Modelled binding of antibody Fv mutants to the transcriptional regulator MraZ

The target is MraZ, a transcriptional regulator from Actinomycetota. MraZ proteins are conserved bacterial DNA-binding proteins, best known for controlling a cluster of cell-division and cell-wall genes.

Target sequence: MFFGEYYHSLDEKGRVILPVKFRDALADGLFITKSFDSCLLVYTRKDWFERVDEIMSKKPATAEVRNYQRFVIGSAVEDEVSRQGRISIPQNLRDFAGLDRDIVIIGVANKLEIWAKERYERFIADAEKSASEIGEEIADIGV

The site considered here combines a helical surface (R45, K46, F49, E50, V52, D53, M56 and S57) with strand residues E78, D79 and S88 and loop residues D28 and E80. It is rich in charge, both basic (R45, K46) and acidic (E50, D53, E78, D79, E80), with hydrophobic side chains at F49, V52 and M56.

The binder is an antibody Fv. The prefixes H: and L: mark its heavy and light chains, and residues without a prefix belong to the target. Numbering runs sequentially along each chain.

Starting design: VH: QVQLVQSGAELKKPGSSVKVSCKASGYTFTEYAMNWVKQAPGQGLEWIGRIEPKRGLIHYNQDFKDKATLTVDKSTNTAYMELSSLRSEDTAVYYCAREDFPAFDDWGQGTLVTVSS VL: DIQMTQSPSTLSASVGDRVTITCKASENIYRFLSWYQQKPGKAPKLLIYGRGKLETGVPSRFSGSGSGTDFTLTISSLQPDDFATYYCGQALQRPGTFGQGTKVEVK

Structure prediction before any mutation:
Amino acid sequence: MFFGEYYHSLDEKGRVILPVKFRDALADGLFITKSFDSCLLVYTRKDWFERVDEIMSKKPATAEVRNYQRFVIGSAVEDEVSRQGRISIPQNLRDFAGLDRDIVIIGVANKLEIWAKERYERFIADAEKSASEIGEEIADIGV
Amino acid sequence: QVQLVQSGAELKKPGSSVKVSCKASGYTFTEYAMNWVKQAPGQGLEWIGRIEPKRGLIHYNQDFKDKATLTVDKSTNTAYMELSSLRSEDTAVYYCAREDFPAFDDWGQGTLVTVSS
Amino acid sequence: DIQMTQSPSTLSASVGDRVTITCKASENIYRFLSWYQQKPGKAPKLLIYGRGKLETGVPSRFSGSGSGTDFTLTISSLQPDDFATYYCGQALQRPGTFGQGTKVEVK
């Protein structure tokens, strides 16, 4: 299980040192892919193929399932954590997520998310505003 | 059409080494991992390891990490496996096989390596 | 390491028979099981991947089923070309592993 927010730096070659607490869980390999939130997702090898199996078990009747397969599964890249605790993010994935020097790695239970710092801070600010508005709406209807 | 063409049979003495080649054609060499598989006479299949030509990422079966060395030459679309310190139990047919997860979808014809005194 | 156990080790059959081979994995491999055919002096040939998907050019008499740890290869009506050794294999967890093989021979 992955939890917490970690502020890190990406080097000139697109490498980042992972937080120590995440390295053992990723020791047997990992997959990096795109998300619909303009961040990157990192799965352990095991969790990745469990996710792929779940998606392949669904009927491919909806455009949403087909788009998920093309966008997320089709862009996935396998990597391993180096002895120095680093992973390498391919240029095309860095371009997609807008990754530069300042990044945020967050643990979201069964995966990591890798964000450009500025995108993450905007995403969190928007989420906090939406949560406040939802709280006010719920209060209005007596919940 | 995918083809994997391996180098010819080798007769070797104990203690020597051998380098088996696997020339790939009919696909983009850098987009698929190349695997190596051992089959001793009358026996089943044993995975040796794999190499990703694009990144140079290598995974070894622990049983072969001190025996086999995997390399690629991207300019010739050729994968290599070197076996060191040959012993009689290294006598086997060795296959290269292209990985298209979850399977090995194309195989070389095999290279017989015989180790005898 | 995931151990793959096939049964039977040898199977005698006649042309036209329905042949069933089983493969058990020591751990959950979901659907990520492949079947290979090997004839003497030849390389293995992929028949089935993802437990039940036929590789291009494989006759429809071959089918695969199962999931998790228990898998089956079926040949609905054995043909003369089908006498061979069959292997199951997985590449989900490293090291990749294969069953010990099932030889299908003339009765």

Structures and binding effects alike are computed, not measured; they are plausible, but remain predictions. Each mutant is compared with the template, the best design so far, and replaces it only if predicted to bind better. The starting design is the first template, and its modelled position on the target is too uncertain for contacts to be read.

1. Once Y to R at position L:30 and R to K at position L:94 are introduced, the interaction between this binder and the target is predicted to weaken. The template stays. L:30 lies in the first light-chain CDR, where the mutation exchanges an aromatic ring for a positive charge. L:94 lies in the third, where the charge is kept on a different side chain. Neither template nor mutant has a dependable pose, so the contacts cannot explain the result.

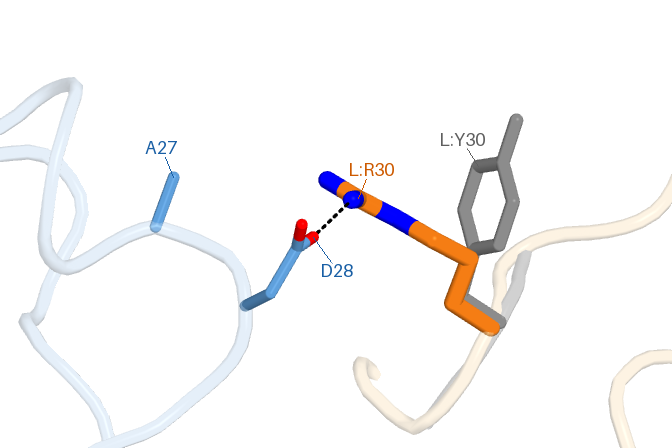
Y to R at position L:30, with the old side chain in gray, the new one in orange and target residues A27 and D28 in blue; the old binder is laid onto the new pose. Dashes in these pictures mark polar contacts in a single prediction; only those that persist from model to model count as bonds in the text.

2. Should L to D at position L:92 and R to K at position L:94 be adopted, the target is expected to be held more weakly. The starting design remains the template. Both positions are in the third light-chain CDR. The first mutation replaces a hydrophobic side chain with a negatively charged one, while the second is conservative in charge. Contacts are again unreadable before and after, and the two effects cannot be separated.

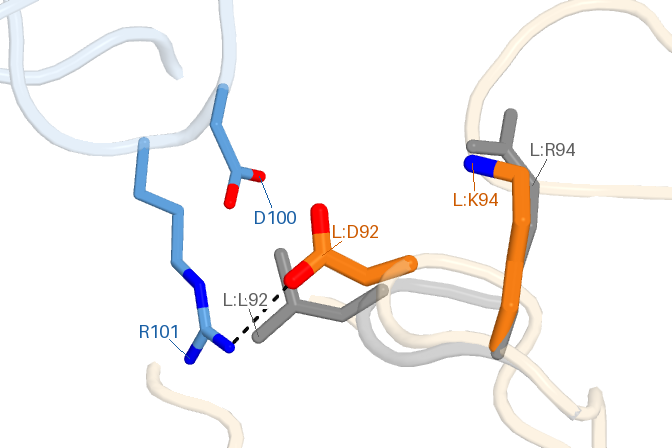
L to D at position L:92 and R to K at position L:94, with target residues D100 and R101; the old binder is laid onto the new pose.

3. Here is the call for R to I at position L:31 with L to W at position L:92: predicted binding is down. The template is unchanged. L:31, in the first light-chain CDR, loses its positive charge and becomes hydrophobic. L:92 stays hydrophobic but gains a much larger aromatic side chain. No reliable contact is available for either residue in either design, so the cause stays open.

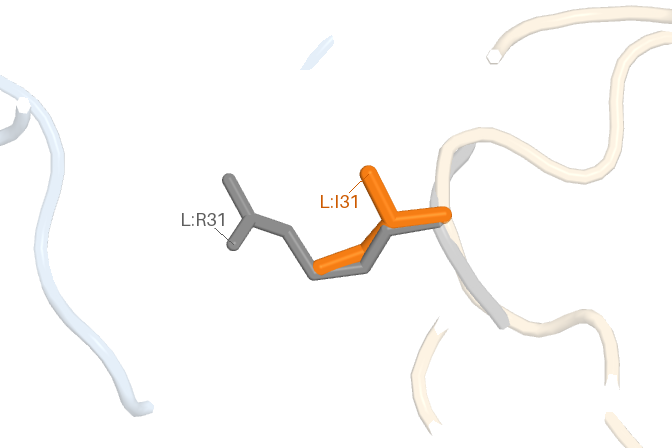
R to I at position L:31, with no target residue close enough to be drawn; the old binder is laid onto the new pose.

4. Once F to Y at position H:101 and R to P at position L:31 are introduced, the modelled interaction weakens. The mutant is set aside. H:101 is in the third heavy-chain CDR, where tyrosine keeps the ring and adds a hydroxyl. At L:31, proline removes a long, positively charged side chain. The poses are too uncertain to show what either residue does at the interface.

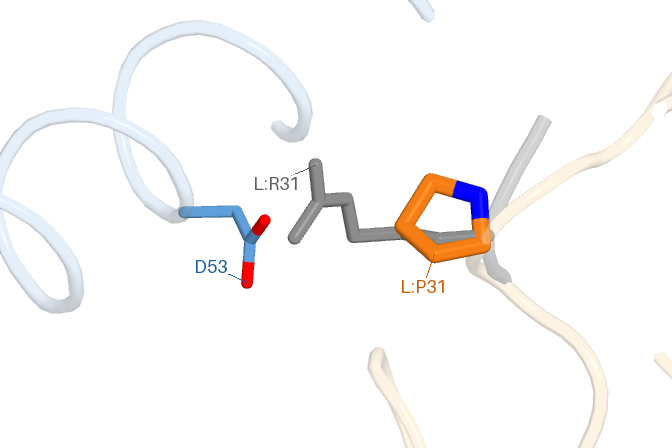
R to P at position L:31, with target residue D53; the old binder is laid onto the new pose.

5. Should G to S at position L:52 be adopted, the target is predicted to be held more tightly. This mutant becomes the template. The residue sits in the second light-chain CDR, and the mutation adds a small polar side chain. The new model is clear enough to read, yet L:S52 makes no lasting contact with the target. Because this mutation is made alone, the predicted gain belongs to it, but direct contact does not account for it.

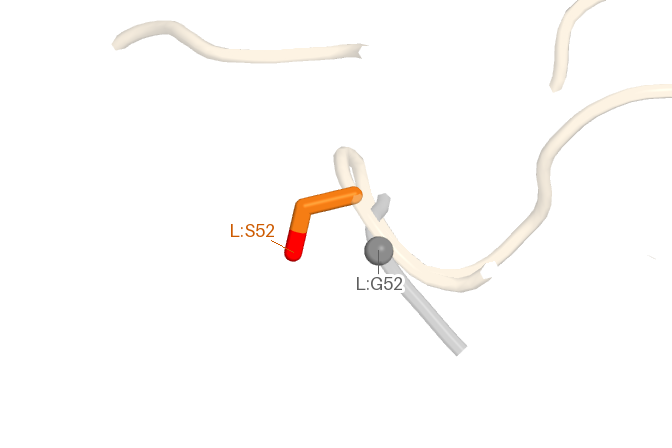
G to S at position L:52, with no target residue close enough to be drawn.

6. Here is the call for L to V at position L:92 with R to F at position L:94: predicted binding is sharply down. The template is retained. In it, the backbone of L:L92 hydrogen-bonds to R45 while its side chain rests against F49. L:R94 forms a salt bridge with E78 but also lies near the like-charged R45. The mutant has no trustworthy pose, so the fate of these contacts is unknown and neither mutation can be singled out.

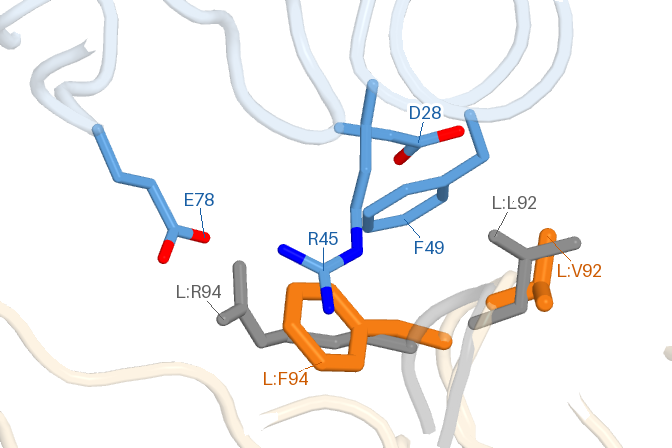
R to F at position L:94 and L to V at position L:92, with target residues D28, R45, F49 and E78.

7. Once Y to V at position L:30 and L to I at position L:92 are introduced, the interaction is predicted to become far weaker. The template stays in place. L:Y30 packs against E50 and D53 on the target helix, and L:L92 provides the backbone hydrogen bond to R45 and the packing on F49. Neither set of contacts can be read in the mutant. A likely factor is that valine, smaller than tyrosine and without a ring, covers less of the helix, though the change at L:92 may also contribute.

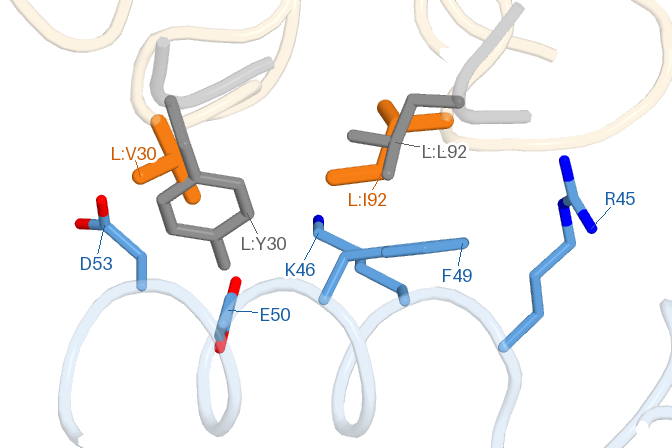
Y to V at position L:30 and L to I at position L:92, with target residues R45, K46, F49, E50 and D53.

8. Should P to L at position H:102 be adopted, the target is expected to be held more weakly. The mutant is not carried forward. H:P102, in the third heavy-chain CDR, has no lasting target contact in the template. Leucine is also hydrophobic but lacks proline's ring. The mutant's pose is unreliable, so the contacts leave this single-mutation result unexplained.

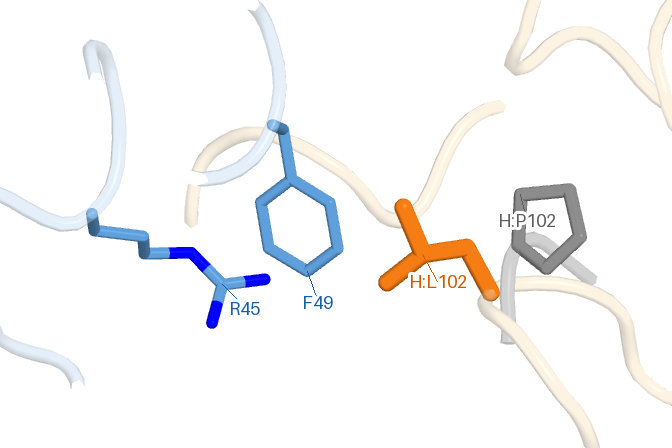
P to L at position H:102, with target residues R45 and F49.

9. Here is the call for I to L at position H:58 with Y to F at position L:30: predicted binding is up. This mutant becomes the template. H:I58, in the second heavy-chain CDR, has only marginal contact with E80, and H:L58 has no stable contact. L:F30 still packs against E50 and D53, as tyrosine did. Elsewhere, H:L57 now packs on E80 and L:E27 forms a salt bridge with K46. The aromatic ring at L:30 appears to matter more than its hydroxyl, but the gain cannot be assigned to either mutation alone.

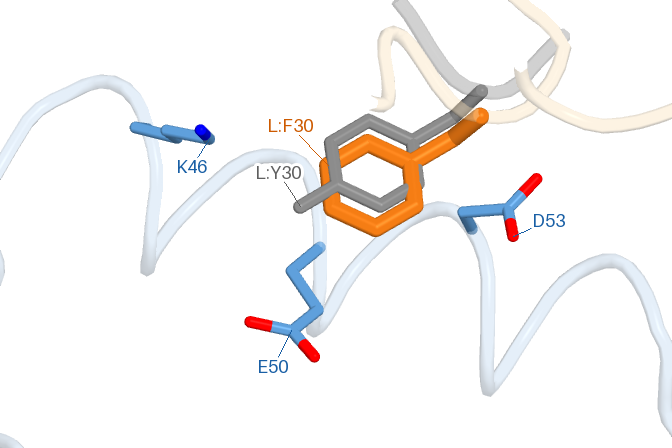
Y to F at position L:30, with target residues K46, E50 and D53.

10. Once F to W at position H:101 and L to Q at position L:92 are introduced, the modelled interaction weakens. The template is kept. H:F101 packs on F49, and H:W101 reaches both F49 and V52. L:Q92 retains the backbone hydrogen bond to R45 and the packing on F49. H:R50 gains a salt bridge with E78, while that between L:E27 and K46 is lost. With so much contact preserved, the result is not clearly explained; one possibility is that glutamine's polar side chain suits F49 less well than leucine's.

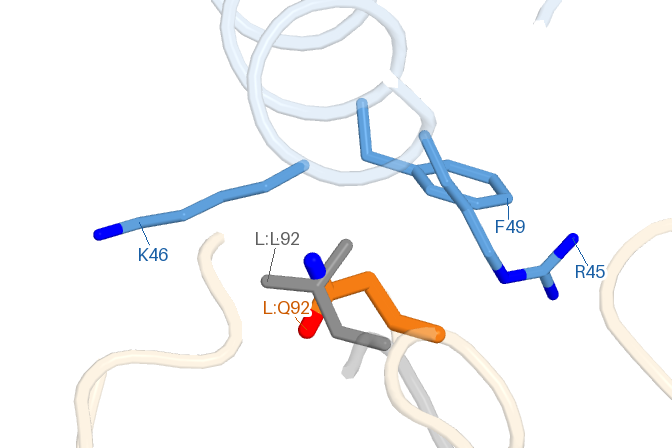
L to Q at position L:92, with target residues R45, K46 and F49.

11. Should P to L at position H:102 and L to V at position L:92 be adopted, the target is predicted to be held more tightly. The pair enters the template. H:P102 has no lasting contact, whereas H:L102 packs on F49. L:V92 keeps the backbone hydrogen bond to R45 but gives up its packing on F49. L:F30 now also packs on F49, and L:F32 on M56. Added hydrophobic cover over F49 may help, but H:102 leucine was unfavorable when tried alone on an earlier template, so its effect seems to depend on the surrounding design.

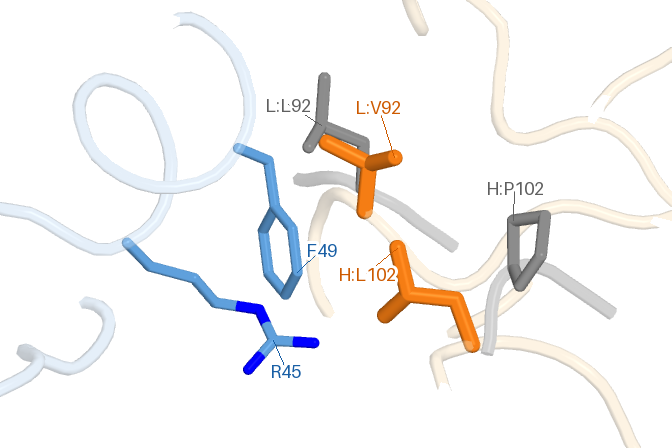
L to V at position L:92 and P to L at position H:102, with target residues R45 and F49.

12. Here is the call for F to G at position L:30 with R to N at position L:94: predicted binding is sharply down. The mutant is dropped. L:F30 packs on K46, F49, E50 and D53, while L:R94 pairs with E78 and sits near R45. No contact can be read with confidence in the mutant. Glycine has no side chain with which to replace the phenylalanine packing, a probable contributor, although the loss of charge at L:94 comes with it.

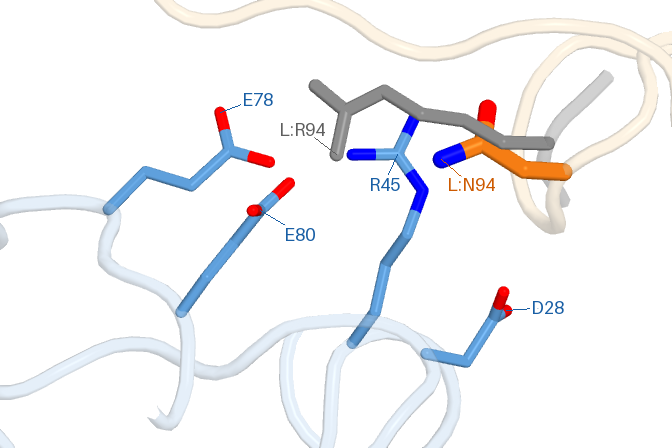
R to N at position L:94, with target residues D28, R45, E78 and E80.

13. Once F to S at position L:30 and R to E at position L:31 are introduced, the interaction is predicted to become far weaker. The template does not change. Besides the L:F30 packing, the template has L:R31 in a salt bridge with D53, hydrogen-bonded to the D53 backbone and to S57, and packed against D53 and M56. The mutant's pose is not dependable. Glutamate would bring negative charge towards acidic D53, which plausibly contributes, but the small polar serine at L:30 may be equally important.

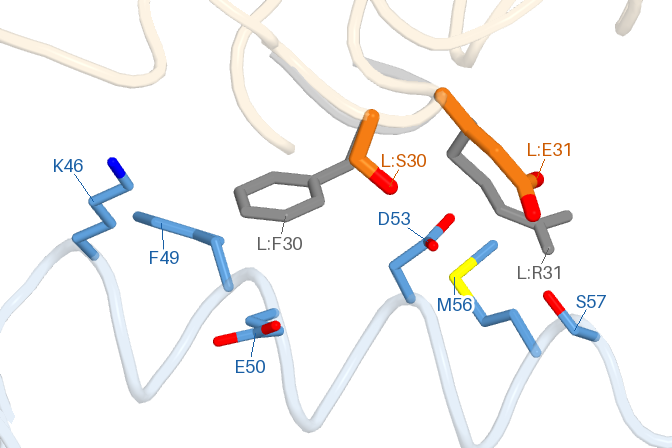
F to S at position L:30 and R to E at position L:31, with target residues K46, F49, E50, D53, M56 and S57; the variant is laid onto the earlier design's pose.

14. Should Q to M at position L:93 and R to F at position L:94 be adopted, the target is expected to be held more tightly. Both mutations join the template. L:Q93 has no lasting contact, but L:M93 packs on K46. L:F94 gives up the salt bridge with E78 and packs on R45 instead. H:R55 gains a salt bridge with D79 and a hydrogen bond to the S88 backbone, though H:R50 now lies near like-charged R45. Packing by H:H59 on E80 and H:F101 on F49 is lost. Removing a positive charge beside R45 may help, but the two mutations are not separated.

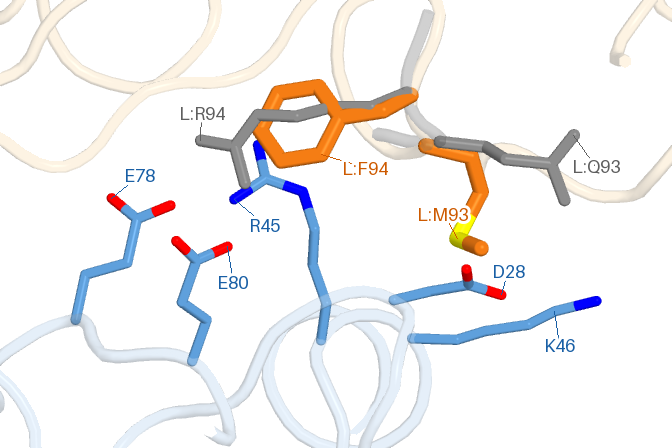
R to F at position L:94 and Q to M at position L:93, with target residues D28, R45, K46, E78 and E80.

15. Here is the call for R to L at position H:55 with F to W at position L:30: predicted binding is flat. The template is retained. H:R55, in the second heavy-chain CDR, hydrogen-bonds to the backbones of E78 and S88 and forms a salt bridge with D79; H:L55 only grazes E78 and D79. L:W30 keeps the packing on K46, F49, E50 and D53. H:L57 gains packing on E80, while the L:E27 salt bridge with K46 and the L:F32 packing on M56 disappear. Uncharged leucine cannot pair with D79, but any cost is apparently offset elsewhere.

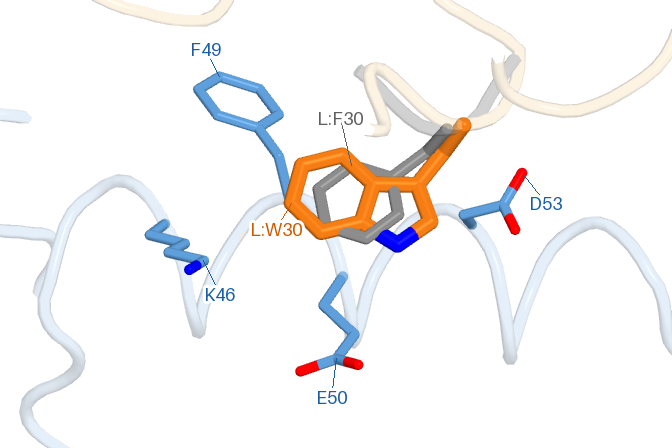
F to W at position L:30, with target residues K46, F49, E50 and D53.

16. Once E to Q at position H:52 and R to K at position H:55 are introduced, the interaction between this binder and the target is predicted to strengthen. This mutant becomes the template. Neither H:E52 nor H:Q52 makes a lasting contact. H:K55 preserves the hydrogen bond to the E78 backbone and the salt bridge with D79, but not the hydrogen bond to S88. H:L57 gains packing on E80. Keeping a positive charge at H:55 suits this acidic patch, though the improvement itself cannot be credited to one mutation.

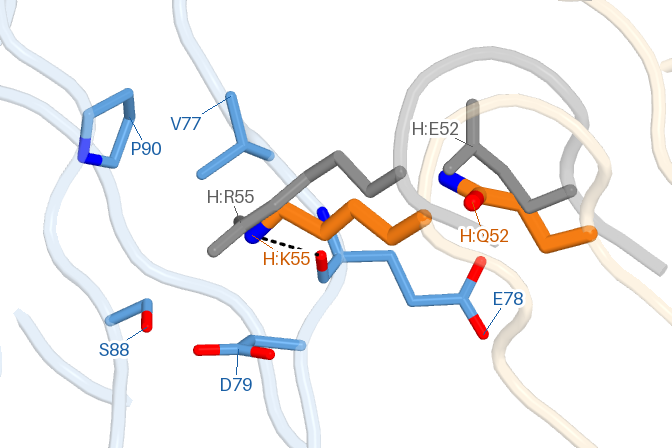
R to K at position H:55 and E to Q at position H:52, with target residues V77, E78, D79, S88 and P90.

17. Should V to E at position L:92 and M to E at position L:93 be adopted, the target is predicted to be held more weakly. The template stands. L:E92 keeps the backbone hydrogen bond to R45 and the packing on F49, and adds a salt bridge with K46. L:E93 replaces methionine's packing on K46 with another salt bridge, and the backbone of L:N28 hydrogen-bonds to K46. However, L:F30 no longer packs on F49, nor L:F32 on M56. The new charge pairs may not compensate for this lost hydrophobic packing.

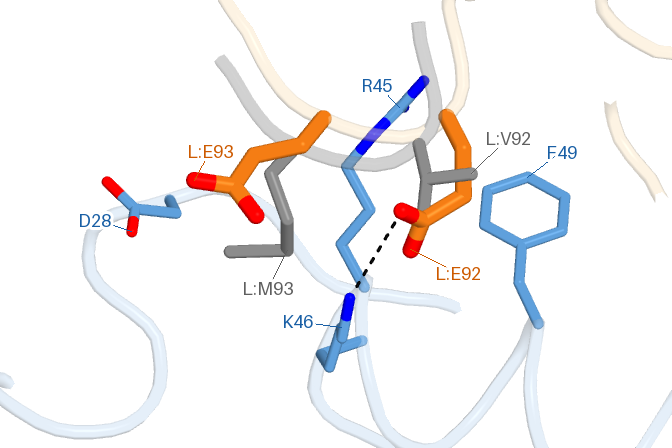
V to E at position L:92 and M to E at position L:93, with target residues D28, R45, K46 and F49.

The best design overall is mutant 16, predicted to bind far better than the starting design. Confidence in its modelled interface is only moderate.

Final design: VH: QVQLVQSGAELKKPGSSVKVSCKASGYTFTEYAMNWVKQAPGQGLEWIGRIQPKKGLLHYNQDFKDKATLTVDKSTNTAYMELSSLRSEDTAVYYCAREDFLAFDDWGQGTLVTVSS VL: DIQMTQSPSTLSASVGDRVTITCKASENIFRFLSWYQQKPGKAPKLLIYGRSKLETGVPSRFSGSGSGTDFTLTISSLQPDDFATYYCGQAVMFPGTFGQGTKVEVK

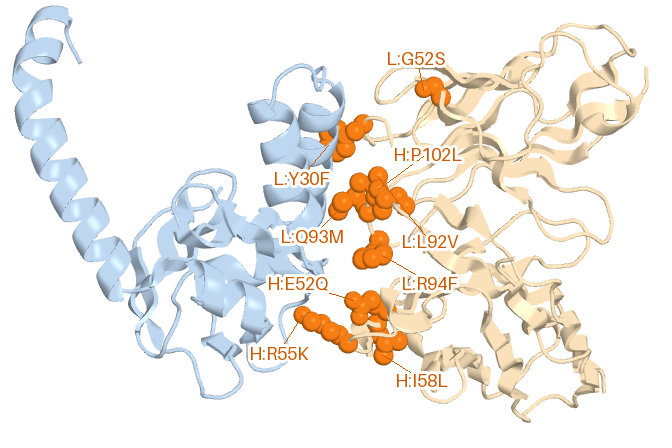
The whole final complex, with the target in pale blue, the binder in pale orange and the side chains that differ from the start as orange spheres.

For this target, the predictions favor an aromatic residue at L:30, against K46, F49, E50 and D53. Phenylalanine is the choice in the final design, and tryptophan keeps the same packing in a mutant of unchanged predicted strength. Valine, glycine and serine all appear in much weaker mutants, though always alongside a second mutation. Arginine at L:31 is also favored, since it engages D53 and S57; isoleucine, proline and glutamate there each accompany a predicted loss, again in pairs.

In the third light-chain CDR, the final model has valine at L:92, methionine at L:93 and phenylalanine at L:94, next to R45, K46 and F49. Polar or acidic replacements at L:92 fare worse in every pair tried, but being hydrophobic is not sufficient: the pairs with tryptophan or isoleucine also lose. Phenylalanine at L:94 fails in one pairing and succeeds in another, so its value depends on context.

On the heavy chain, a positive charge at H:55 suits E78 and D79, although the flat result with leucine argues against calling it essential. H:R50 pairs with E78, and H:L57 packs on E78, D79 and E80; neither position was varied. Phenylalanine at H:101 packs on V52 and M56, and its tyrosine and tryptophan replacements both occur in weaker pairs. Leucine at H:102 covers F49, but is favored only in the later context. Serine at L:52 is predicted to help without touching the target, a reminder that contacts do not explain every gain.

Overall, the predictions favor hydrophobic and aromatic side chains over F49, V52 and M56, and positive charges facing D53, E78 and D79. They advise against shrinking L:30, reversing the charge at L:31, or trading the packing around F49 for extra salt bridges to K46.